Reading a Nanobody Interface on Ribosomal Silencing Factor RsfS

The target is ribosomal silencing factor RsfS from an unclassified Sulfurovum, and the sequence shown may be only one domain of it.

Target sequence: METKLELIKKILDEKKAEDIESVDLSNIDYIAQKVVIASSLGGKHTDALYIHLKEALREHGEKFVATDETEDWIVADLGDIMIHIMTPQYRKIYTIEKFLEELKQSKREFI

The binder is a nanobody, numbered here straight along its chain.

Starting nanobody: EVQLVESGGGVVQPGGSLRLSCVASRISFSLLLMAWYRQTPGNQRDWLATIRRDGTTYYADSVKGRFTVSRDNAKNTVYLQMNSLRPEDTALYYCRDALSAYWGQGTLVTVSS

Folding the sequences together gives this model.
């Protein structure tokens, strides 16, 4: 059975998102259990990725509980999974990639 | 649902200082990655600073050396100390949990000569 995480990553990959990363935060006291980050090619692609993901998740009975949509960065909250679609420029500026890499290497540091 | 409340905004002369606060409530989780943004009418929110739970900080070039982000984990509070304020710093200032979709309502800072 395909998990929600596997479905999300599959759709993002099929629609040509780049540098798709996920971080498991289930052993850390945080609102989401997992965070997914993917790079878009630009604002139109950011929106397209989000739309495809929304439609695919709806077909599997999943609905976003919150979204924050700008041209270069969309955050979609699926409850247990937080999804970030962003341009590479925004990804560098906001340092989320660096933070997530450090979390993957030192999960217990934040407990 | 996370609730974030910013405060500390106001009117200040150029060269002045303000300290903004962001209090998180309705939370049983850690604030792993908190950030400050600002927004002027008709523009997207601009990232200013980020702070990790362990105190590690990152700054946008436009505010580096003038703004300092800090936190008090016991109070679930993040601060933005703004020094050497300029008229172009006039904006609505937001805090955010950078790993989520949740924002505060904002606090207005006006720097007028």
């Amino acid at each position: 059975m395909e998990t929600k995480l596997e479905l999300i990553k599959k759709i993002l990959d099929e629609k040509k998102a780049e540098d798709i990363e996920s971080v498991d935060l289930s052993n850390i006291d945080y609102i989401a259990q997992k965070v997914v980050i993917a790079s878009s090619l630009g604002g139109k692609h950011t929106d397209a990725l989000y739309i495809h993901l929304k439609e695919a998740l709806r077909e599997h009975g999943e609905k976003f509980v919150a979204t924050d949509e700008t041209e270069d960065w969309i955050v979609a909250d699926l409850g247990d999974i937080m999804i970030h679609i962003m341009t590479p420029q925004y990804r560098k500026i906001y340092t989320i990639e660096k933070f997530l890499e450090e979390l993957k290497q030192s999960k217990r540091e934040f407990i | 649902e996370v609730q974030l409340v910013e405060s500390g905004g106001g009117v200040v002369q150029p060269g002045g200082s303000l300290r903004l606060s962001c209090v998180a409530s309705r939370i049983s989780f850690s604030l792993l990655l908190m950030a400050w943004y600002r927004q002027t009418p008709g523009n997207q929110r601009d990232w200013l600073a980020t702070i990790r739970r362990d105190g590690t900080t990152y700054y946008a070039d436009s505010v580096k050396g003038r703004f300092t982000v800090s936190r008090d984990n016991a109070k679930n509070t993040v601060y933005l100390q703004m020094n050497s304020l300029r008229p172009e710093d006039t904006a609505l200032y937001y805090c955010r949990d950078a790993l989520s979709a949740y924002w505060g309502q904002g606090t207005l800072v006006t720097v007028s000569s």

Nothing here was tested at the bench: the structures and the effects on binding are all computed predictions.

The first variant joined two mutations, L to T at position 33 in CDR1 and A to L at position 98 in CDR3. The model could not place the starting nanobody on the target with any certainty, so neither old residue had a contact that could be named. Predicted affinity was essentially unchanged, and the starting design stayed the best design so far. The variant could not be placed reliably either, so the contacts offer no explanation.

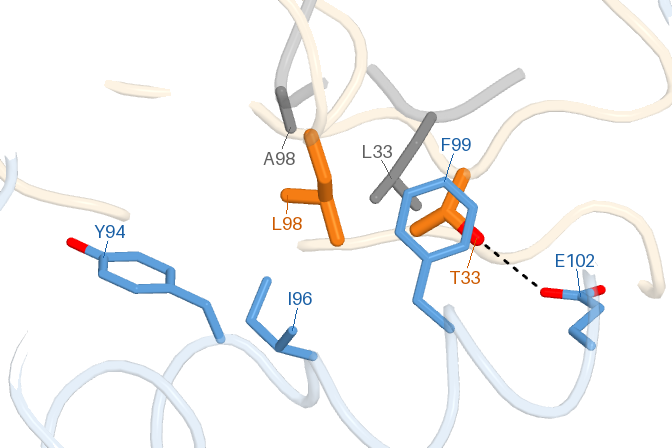
Close-up of L to T at position 33 and A to L at position 98, with the old side chains in gray, the new ones in orange and target residues Y94, I96, F99 and E102 in blue. Only one of the repeated predictions is pictured each time, with dashes for its possible hydrogen bonds; the text counts only contacts that most of the models share.

The next variant carried A to P at position 101, near the end of CDR3. A101 had no dependable contact to describe. The mutation gave a better predicted binder, and it was carried forward. The complex now had a believable arrangement, with P101 lying against the target's A66, T67, D68, V75, D77 and M82, all in strands. Proline's ring limits the freedom of the backbone and offers a compact nonpolar surface, which probably suits this patch.

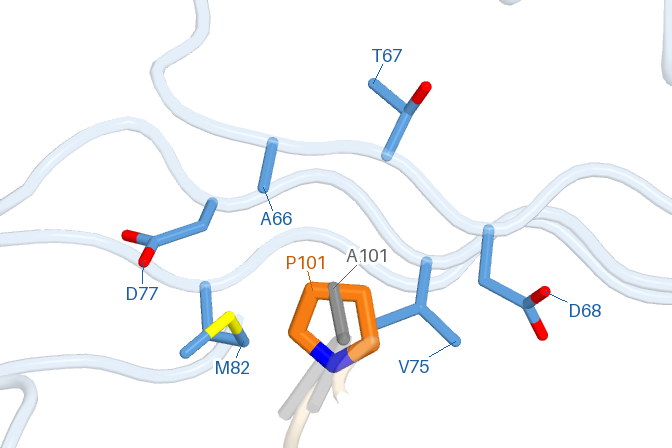
Close-up of A to P at position 101, with target residues A66, T67, D68, V75, D77 and M82.

Position 33 was then revisited alone, with L to I. In the best design so far, L33 rested on F99, an aromatic residue in a target helix. The variant was predicted to bind about as well as its parent, so L33 was kept. I33 touched the same phenylalanine. The two side chains are equally nonpolar and equal in size, which may be why the exchange made no difference.

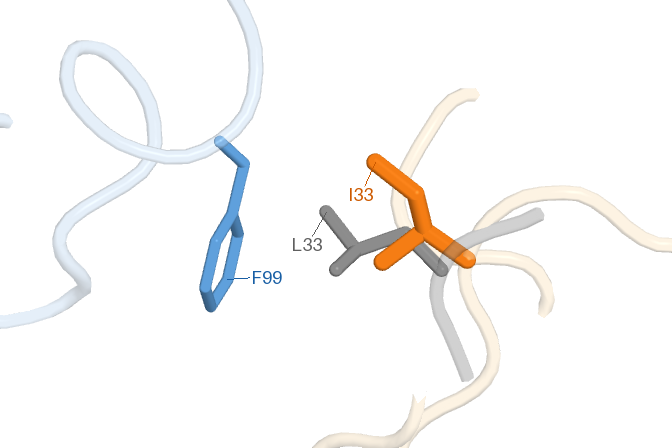
Close-up of L to I at position 33, with target residue F99.

L to I at position 33 came back in the next variant, together with Y to I at position 102, the CDR3 residue just after P101. Y102 had lain against the target's A66 and D77 and formed a hydrogen bond with D77. The pair was predicted to weaken binding greatly, and it was dropped. The model no longer gave a trustworthy placement. Since the change at 33 had been neutral by itself, the loss probably came from position 102, where isoleucine has no polar group to bond with D77.

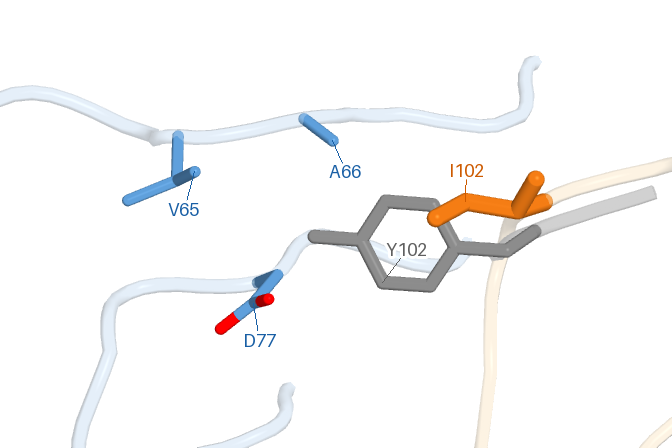
Close-up of Y to I at position 102, with the variant laid onto the earlier design's pose and target residues V65, A66 and D77 shown.

Attention returned to position 101 with P to S. This mutation replaced the ring that covered A66, T67, D68, V75, D77 and M82 with a small, polar side chain. Predicted affinity was far lower, and P101 stayed. The contacts of residue 101 could no longer be assigned with confidence. Serine has neither proline's stiffness nor its nonpolar surface, a likely reason for the drop.

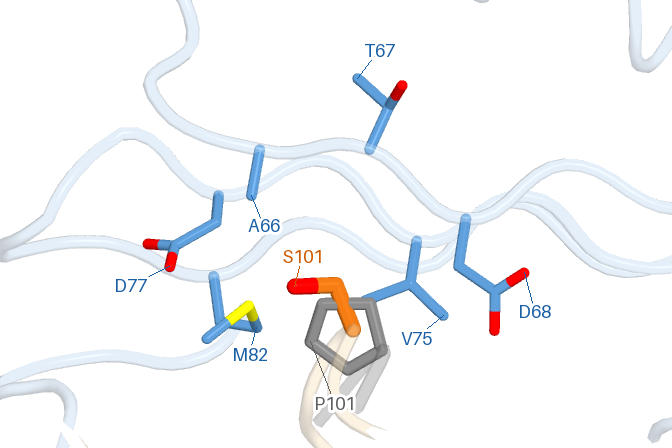
Close-up of P to S at position 101, with target residues A66, T67, D68, V75, D77 and M82.

Another variant tested Y to V at position 102, this time with no second mutation. The tyrosine being replaced touched A66 and D77 and hydrogen-bonded to D77. The variant was a much poorer predicted binder, and Y102 was retained. Again no reliable arrangement emerged. Valine, like isoleucine, is nonpolar and lacks both the aromatic ring and the hydroxyl, so it probably cannot replace what tyrosine does beside D77.

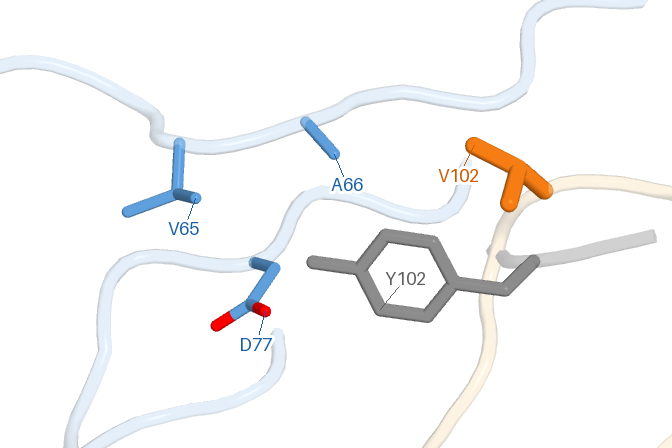
Close-up of Y to V at position 102, with the variant laid onto the earlier design's pose and target residues V65, A66 and D77 shown.

P to L at position 101 offered the same strand patch a larger, more flexible nonpolar side chain. The mutation was predicted to destabilize the complex severely, and the best design so far kept its proline. The modelled contacts of P101 were not recovered in any dependable form. Leucine is nonpolar too, so greasiness alone seems not to be enough here; proline's rigidity probably matters as well.

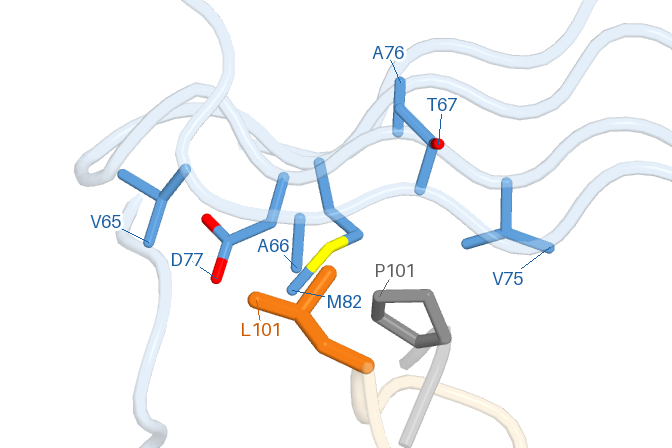
Close-up of P to L at position 101, with the variant laid onto the earlier design's pose and target residues V65, A66, T67, V75, A76, D77 and M82 shown.

Two mutations came together in the following variant: F to Y at position 29 in CDR1 and Y to D at position 58 in CDR2. The binder's F29 had only a marginal contact with the target's D29, and Y58 had no lasting contact at all. The pair was predicted to strengthen binding, and both mutations were carried forward. The nanobody shifted on the target. Y29 now lay against I31, S28 met the target's D29, L33 reached Y94, and the side chain of R52 hydrogen-bonded to the backbone of I93. In exchange, L32, D97 and L99 gave up contacts with Y30. D58 still touched nothing steadily, and since the two were never separated, neither can be given the credit.

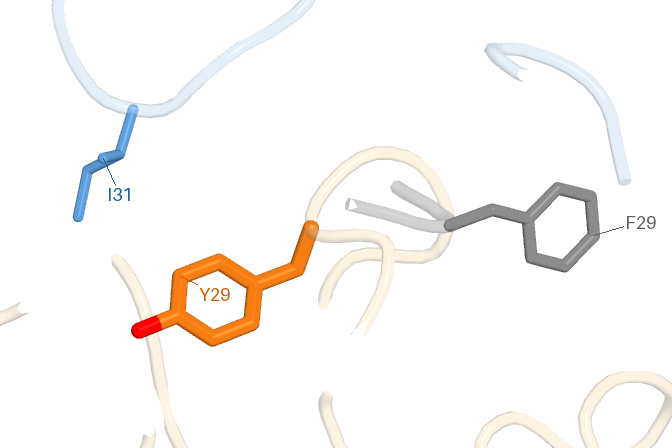
Close-up of F to Y at position 29, with the old binder laid onto the new pose and target residue I31 shown.

A to L at position 98 was now tried alone in the improved design. A98, in CDR3, made only slight contact with the target's W73 and V75. The variant had higher predicted affinity and became the best design so far. L98 lay against Y94, while the neighboring L99 lost its contact with W73. A larger nonpolar side chain probably covers the aromatic surface of Y94 better than alanine's single methyl group can.

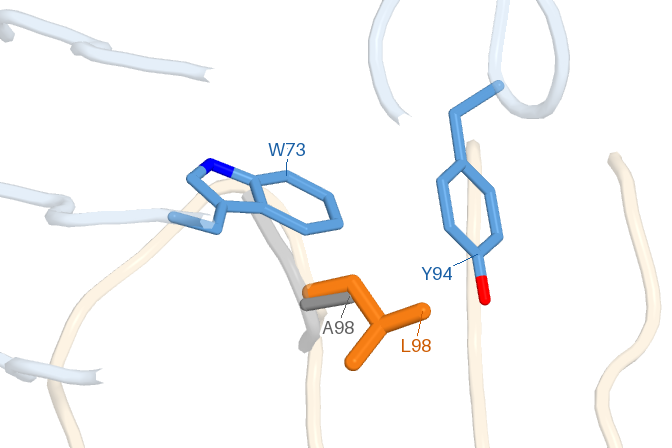
Close-up of A to L at position 98, with target residues W73 and Y94.

The next variant combined L to M at position 32 in CDR1 with L to N at position 99 in CDR3. L32 rested on L103 in a target helix, and L99 lay against H84 and I96. Predicted affinity fell sharply, and both leucines were kept. Neither new residue had a dependable contact. Placing a polar amide where L99 met I96 could have hurt, but the two mutations were not tested apart, so the blame cannot be divided.

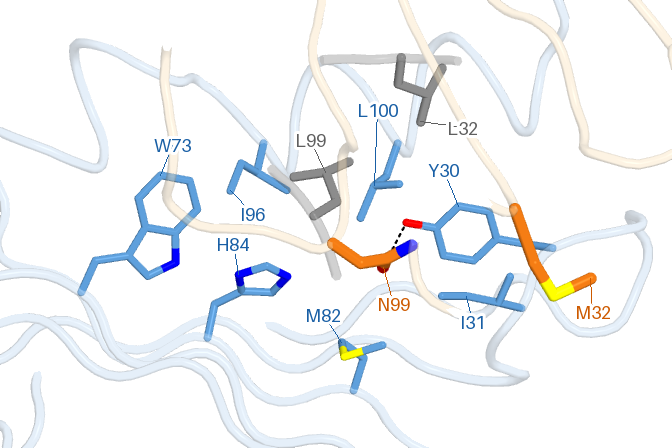
Close-up of L to M at position 32 and L to N at position 99, with target residues Y30, I31, W73, M82, H84, I96 and L100.

At position 33, L to Y replaced a side chain that was touching Y94. The mutation was predicted to stabilize the complex, and Y33 was carried forward. The new tyrosine lay against both Y94 and F99, and its side chain hydrogen-bonded to the backbone of Y94. Nearby, L32 gained I28, Y29 gained Y30, and S30 gained a hydrogen bond to the backbone of the target's D29. Some contacts of S28, R52 and R96 were lost. Tyrosine's mix of aromatic surface and polar hydroxyl probably fits this spot better than a purely nonpolar leucine.

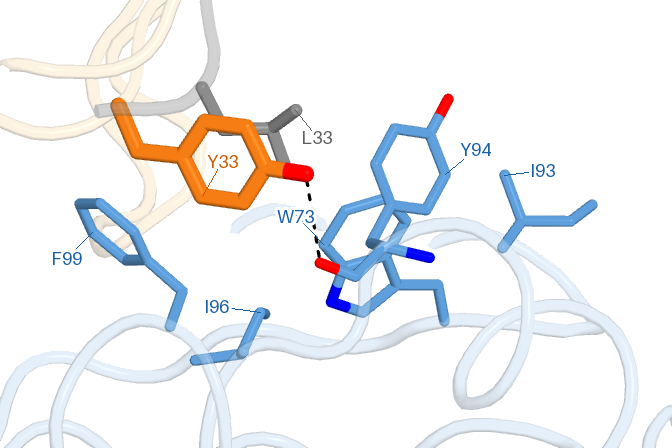
Close-up of L to Y at position 33, with target residues W73, I93, Y94, I96 and F99.

L to I at position 32 was a subtle change of shape. In the best design so far, L32 touched I28 and Y30 in a target loop and F99 and L103 in a helix. The variant was a poorer predicted binder, and L32 remained. I32 kept Y30, F99 and L103 but lost I28. Both residues are equally nonpolar, so the different branching of the side chain may be what cost that contact.

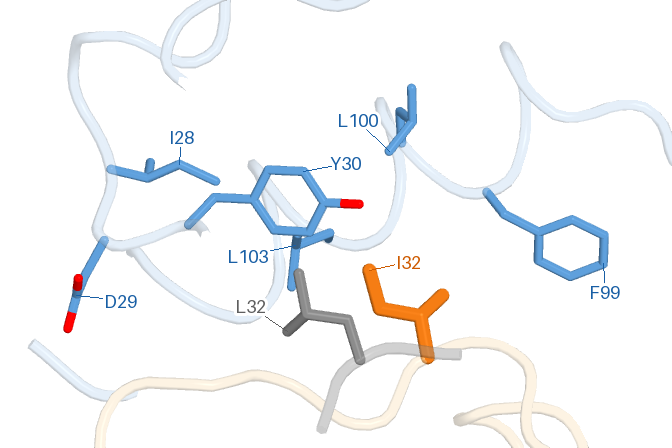
Close-up of L to I at position 32, with target residues I28, D29, Y30, F99, L100 and L103.

In CDR2, R to F at position 52 exchanged a long, charged side chain for an aromatic one. R52 hydrogen-bonded to T95 and lay along F99. The mutation was predicted to weaken binding drastically, and the arginine stayed. No dependable placement was left. Phenylalanine could in principle still meet F99, but it cannot form a side-chain hydrogen bond with T95, which may be part of the cause.

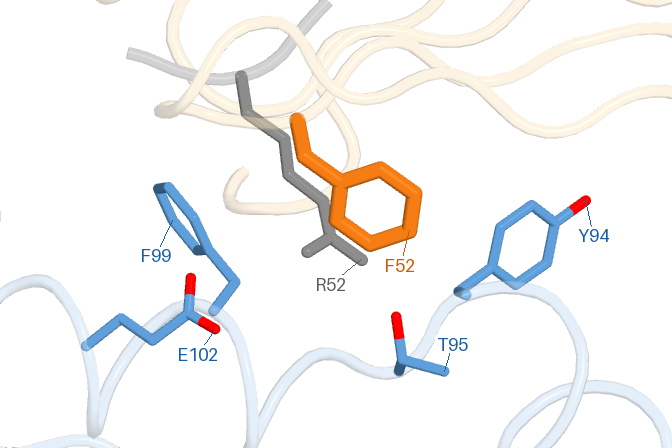
Close-up of R to F at position 52, with target residues Y94, T95, F99 and E102.

S to E at position 30 brought a negative charge into CDR1. S30 was centered on the target's D29, touching it, hydrogen-bonding to its side chain and backbone, and pairing with it backbone to backbone. The predicted effect on binding was negligible, so the best design so far did not change. E30 left those contacts and formed a salt bridge with the target's K107, while the binder's R53 came close to the same lysine, like charge near like. The new salt bridge may roughly repay what was lost at D29.

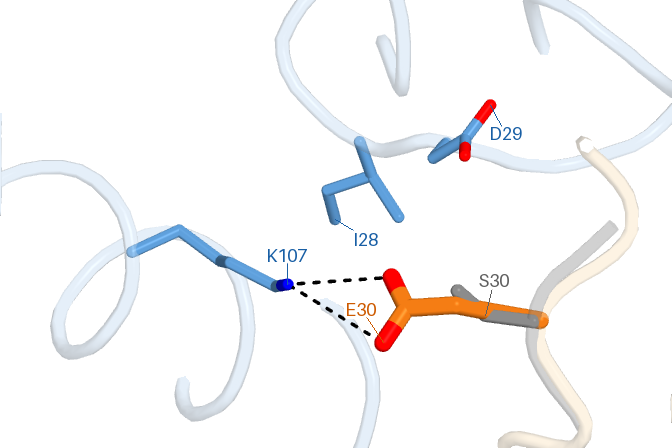
Close-up of S to E at position 30, with target residues I28, D29 and K107.

A double variant put L to E at position 32 beside Y to F at position 33. L32 was in contact with I28, Y30, F99 and L103; Y33 touched Y94 and F99 and hydrogen-bonded to the backbone of Y94. Predicted affinity was lower, and neither mutation was kept. The pose moved: E32 held only F99, and F33 only Y94. The binder's R26 gained a salt bridge with the target's D29, but D97 lost its hydrogen bond to Y30. A charged residue among nonpolar neighbors and a missing hydroxyl are both plausible causes, and this pair cannot tell them apart.

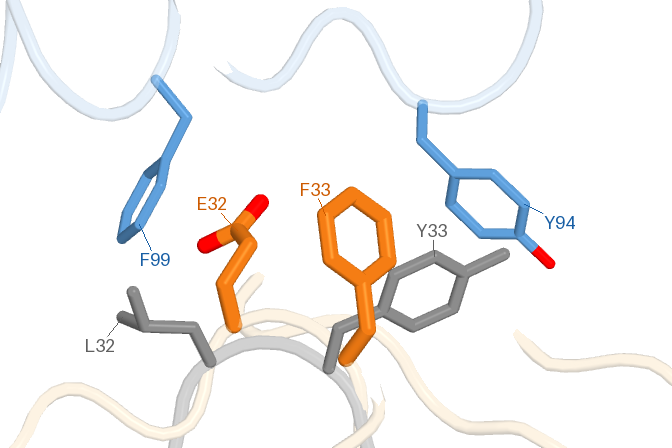
Close-up of L to E at position 32 and Y to F at position 33, with the old binder laid onto the new pose and target residues Y94 and F99 shown.

L to H at position 32 then tested a polar, ring-shaped side chain against the same I28, Y30, F99 and L103. The variant was predicted to bind far less well, and L32 was kept. H32 touched only F99. R26 again formed a salt bridge with the target's D29, but Y33 and R52 both lost F99. Histidine is more polar than leucine and probably a poor match for this largely nonpolar pocket.

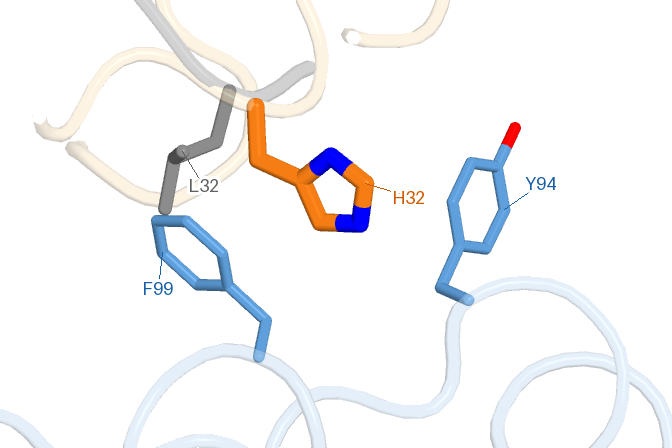
Close-up of L to H at position 32, with the old binder laid onto the new pose and target residues Y94 and F99 shown.

Another variant paired S to K at position 30 with L to Y at position 99. S30 made its several contacts with the target's D29, while L99 lay against Y30, I96 and L100 and used its backbone to hydrogen-bond to H84. Predicted affinity was much lower, and the best design so far stood. K30 found no steady partner. Y99 kept the backbone bond and gained W73, F99 and a side-chain hydrogen bond to the backbone of Y94, yet the pose shifted and L32 lost I28 and L103. The contacts gained at 99 do not explain the fall, and the two mutations cannot be judged separately.

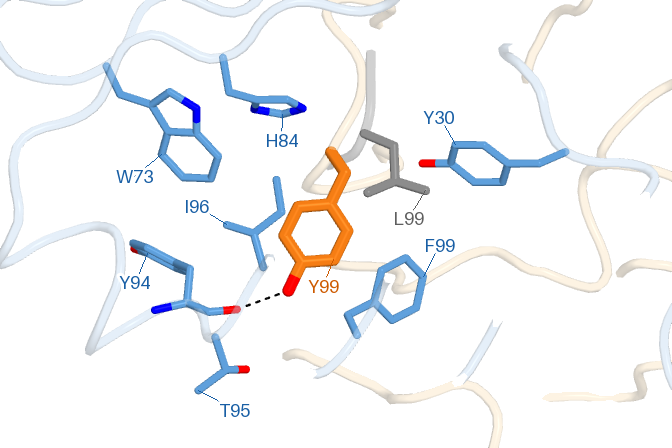
Close-up of L to Y at position 99, with target residues Y30, W73, H84, Y94, T95, I96 and F99.

The overall best was therefore the design that gained Y33, which also carries Y29, D58, L98 and P101. Its predicted affinity is far higher than that of the starting nanobody, and its interface is modelled with confidence.

Best design: EVQLVESGGGVVQPGGSLRLSCVASRISYSLLYMAWYRQTPGNQRDWLATIRRDGTTDYADSVKGRFTVSRDNAKNTVYLQMNSLRPEDTALYYCRDLLSPYWGQGTLVTVSS

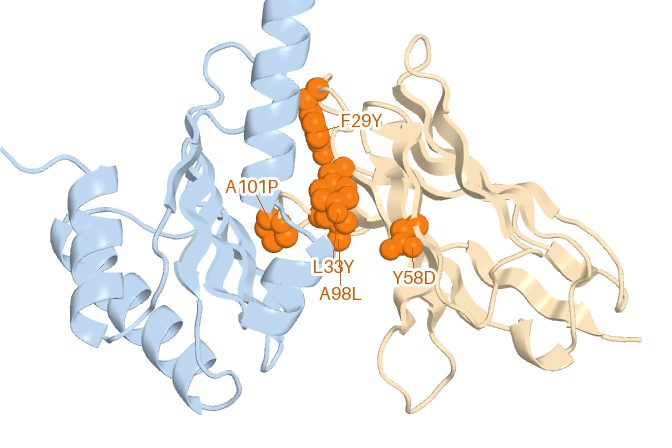
The whole complex, with the target in pale blue, the binder in pale orange and the side chains that differ from the start as orange spheres.

For this target, the predictions favor a binder with a firm CDR3 tip. Position 101 wants proline against the strand patch from A66 to M82; alanine, serine and leucine all did worse. Position 102 wants tyrosine, which can touch A66 and bond with D77; valine failed alone, and isoleucine failed beside a change that was neutral by itself. Position 98 favors leucine over alanine near W73 and Y94, although that gain appeared only once the complex had a clear pose.

In CDR1, position 32 wants leucine among I28, Y30, F99 and L103. Even isoleucine cost something and histidine cost far more, while glutamate and methionine were tried only in losing pairs. Position 33 favors tyrosine over leucine at Y94 and F99; whether its hydroxyl is essential remains open. Position 30 tolerates serine or glutamate, with lysine unresolved. Tyrosine at 29 came with a gain, but only together with aspartate at 58.

In CDR2, position 52 wants arginine, able to bond with T95 and lie along F99, and not phenylalanine. Leucine at 99 is the safer choice, since asparagine and tyrosine both appeared in much weaker pairs. R96 and W103 are modelled in contact with D68, and D97 with Y30, but none of the three was varied. Above all, the predictions advise against giving up the proline and tyrosine at the CDR3 tip, or placing polar or charged groups in the nonpolar pocket around L32.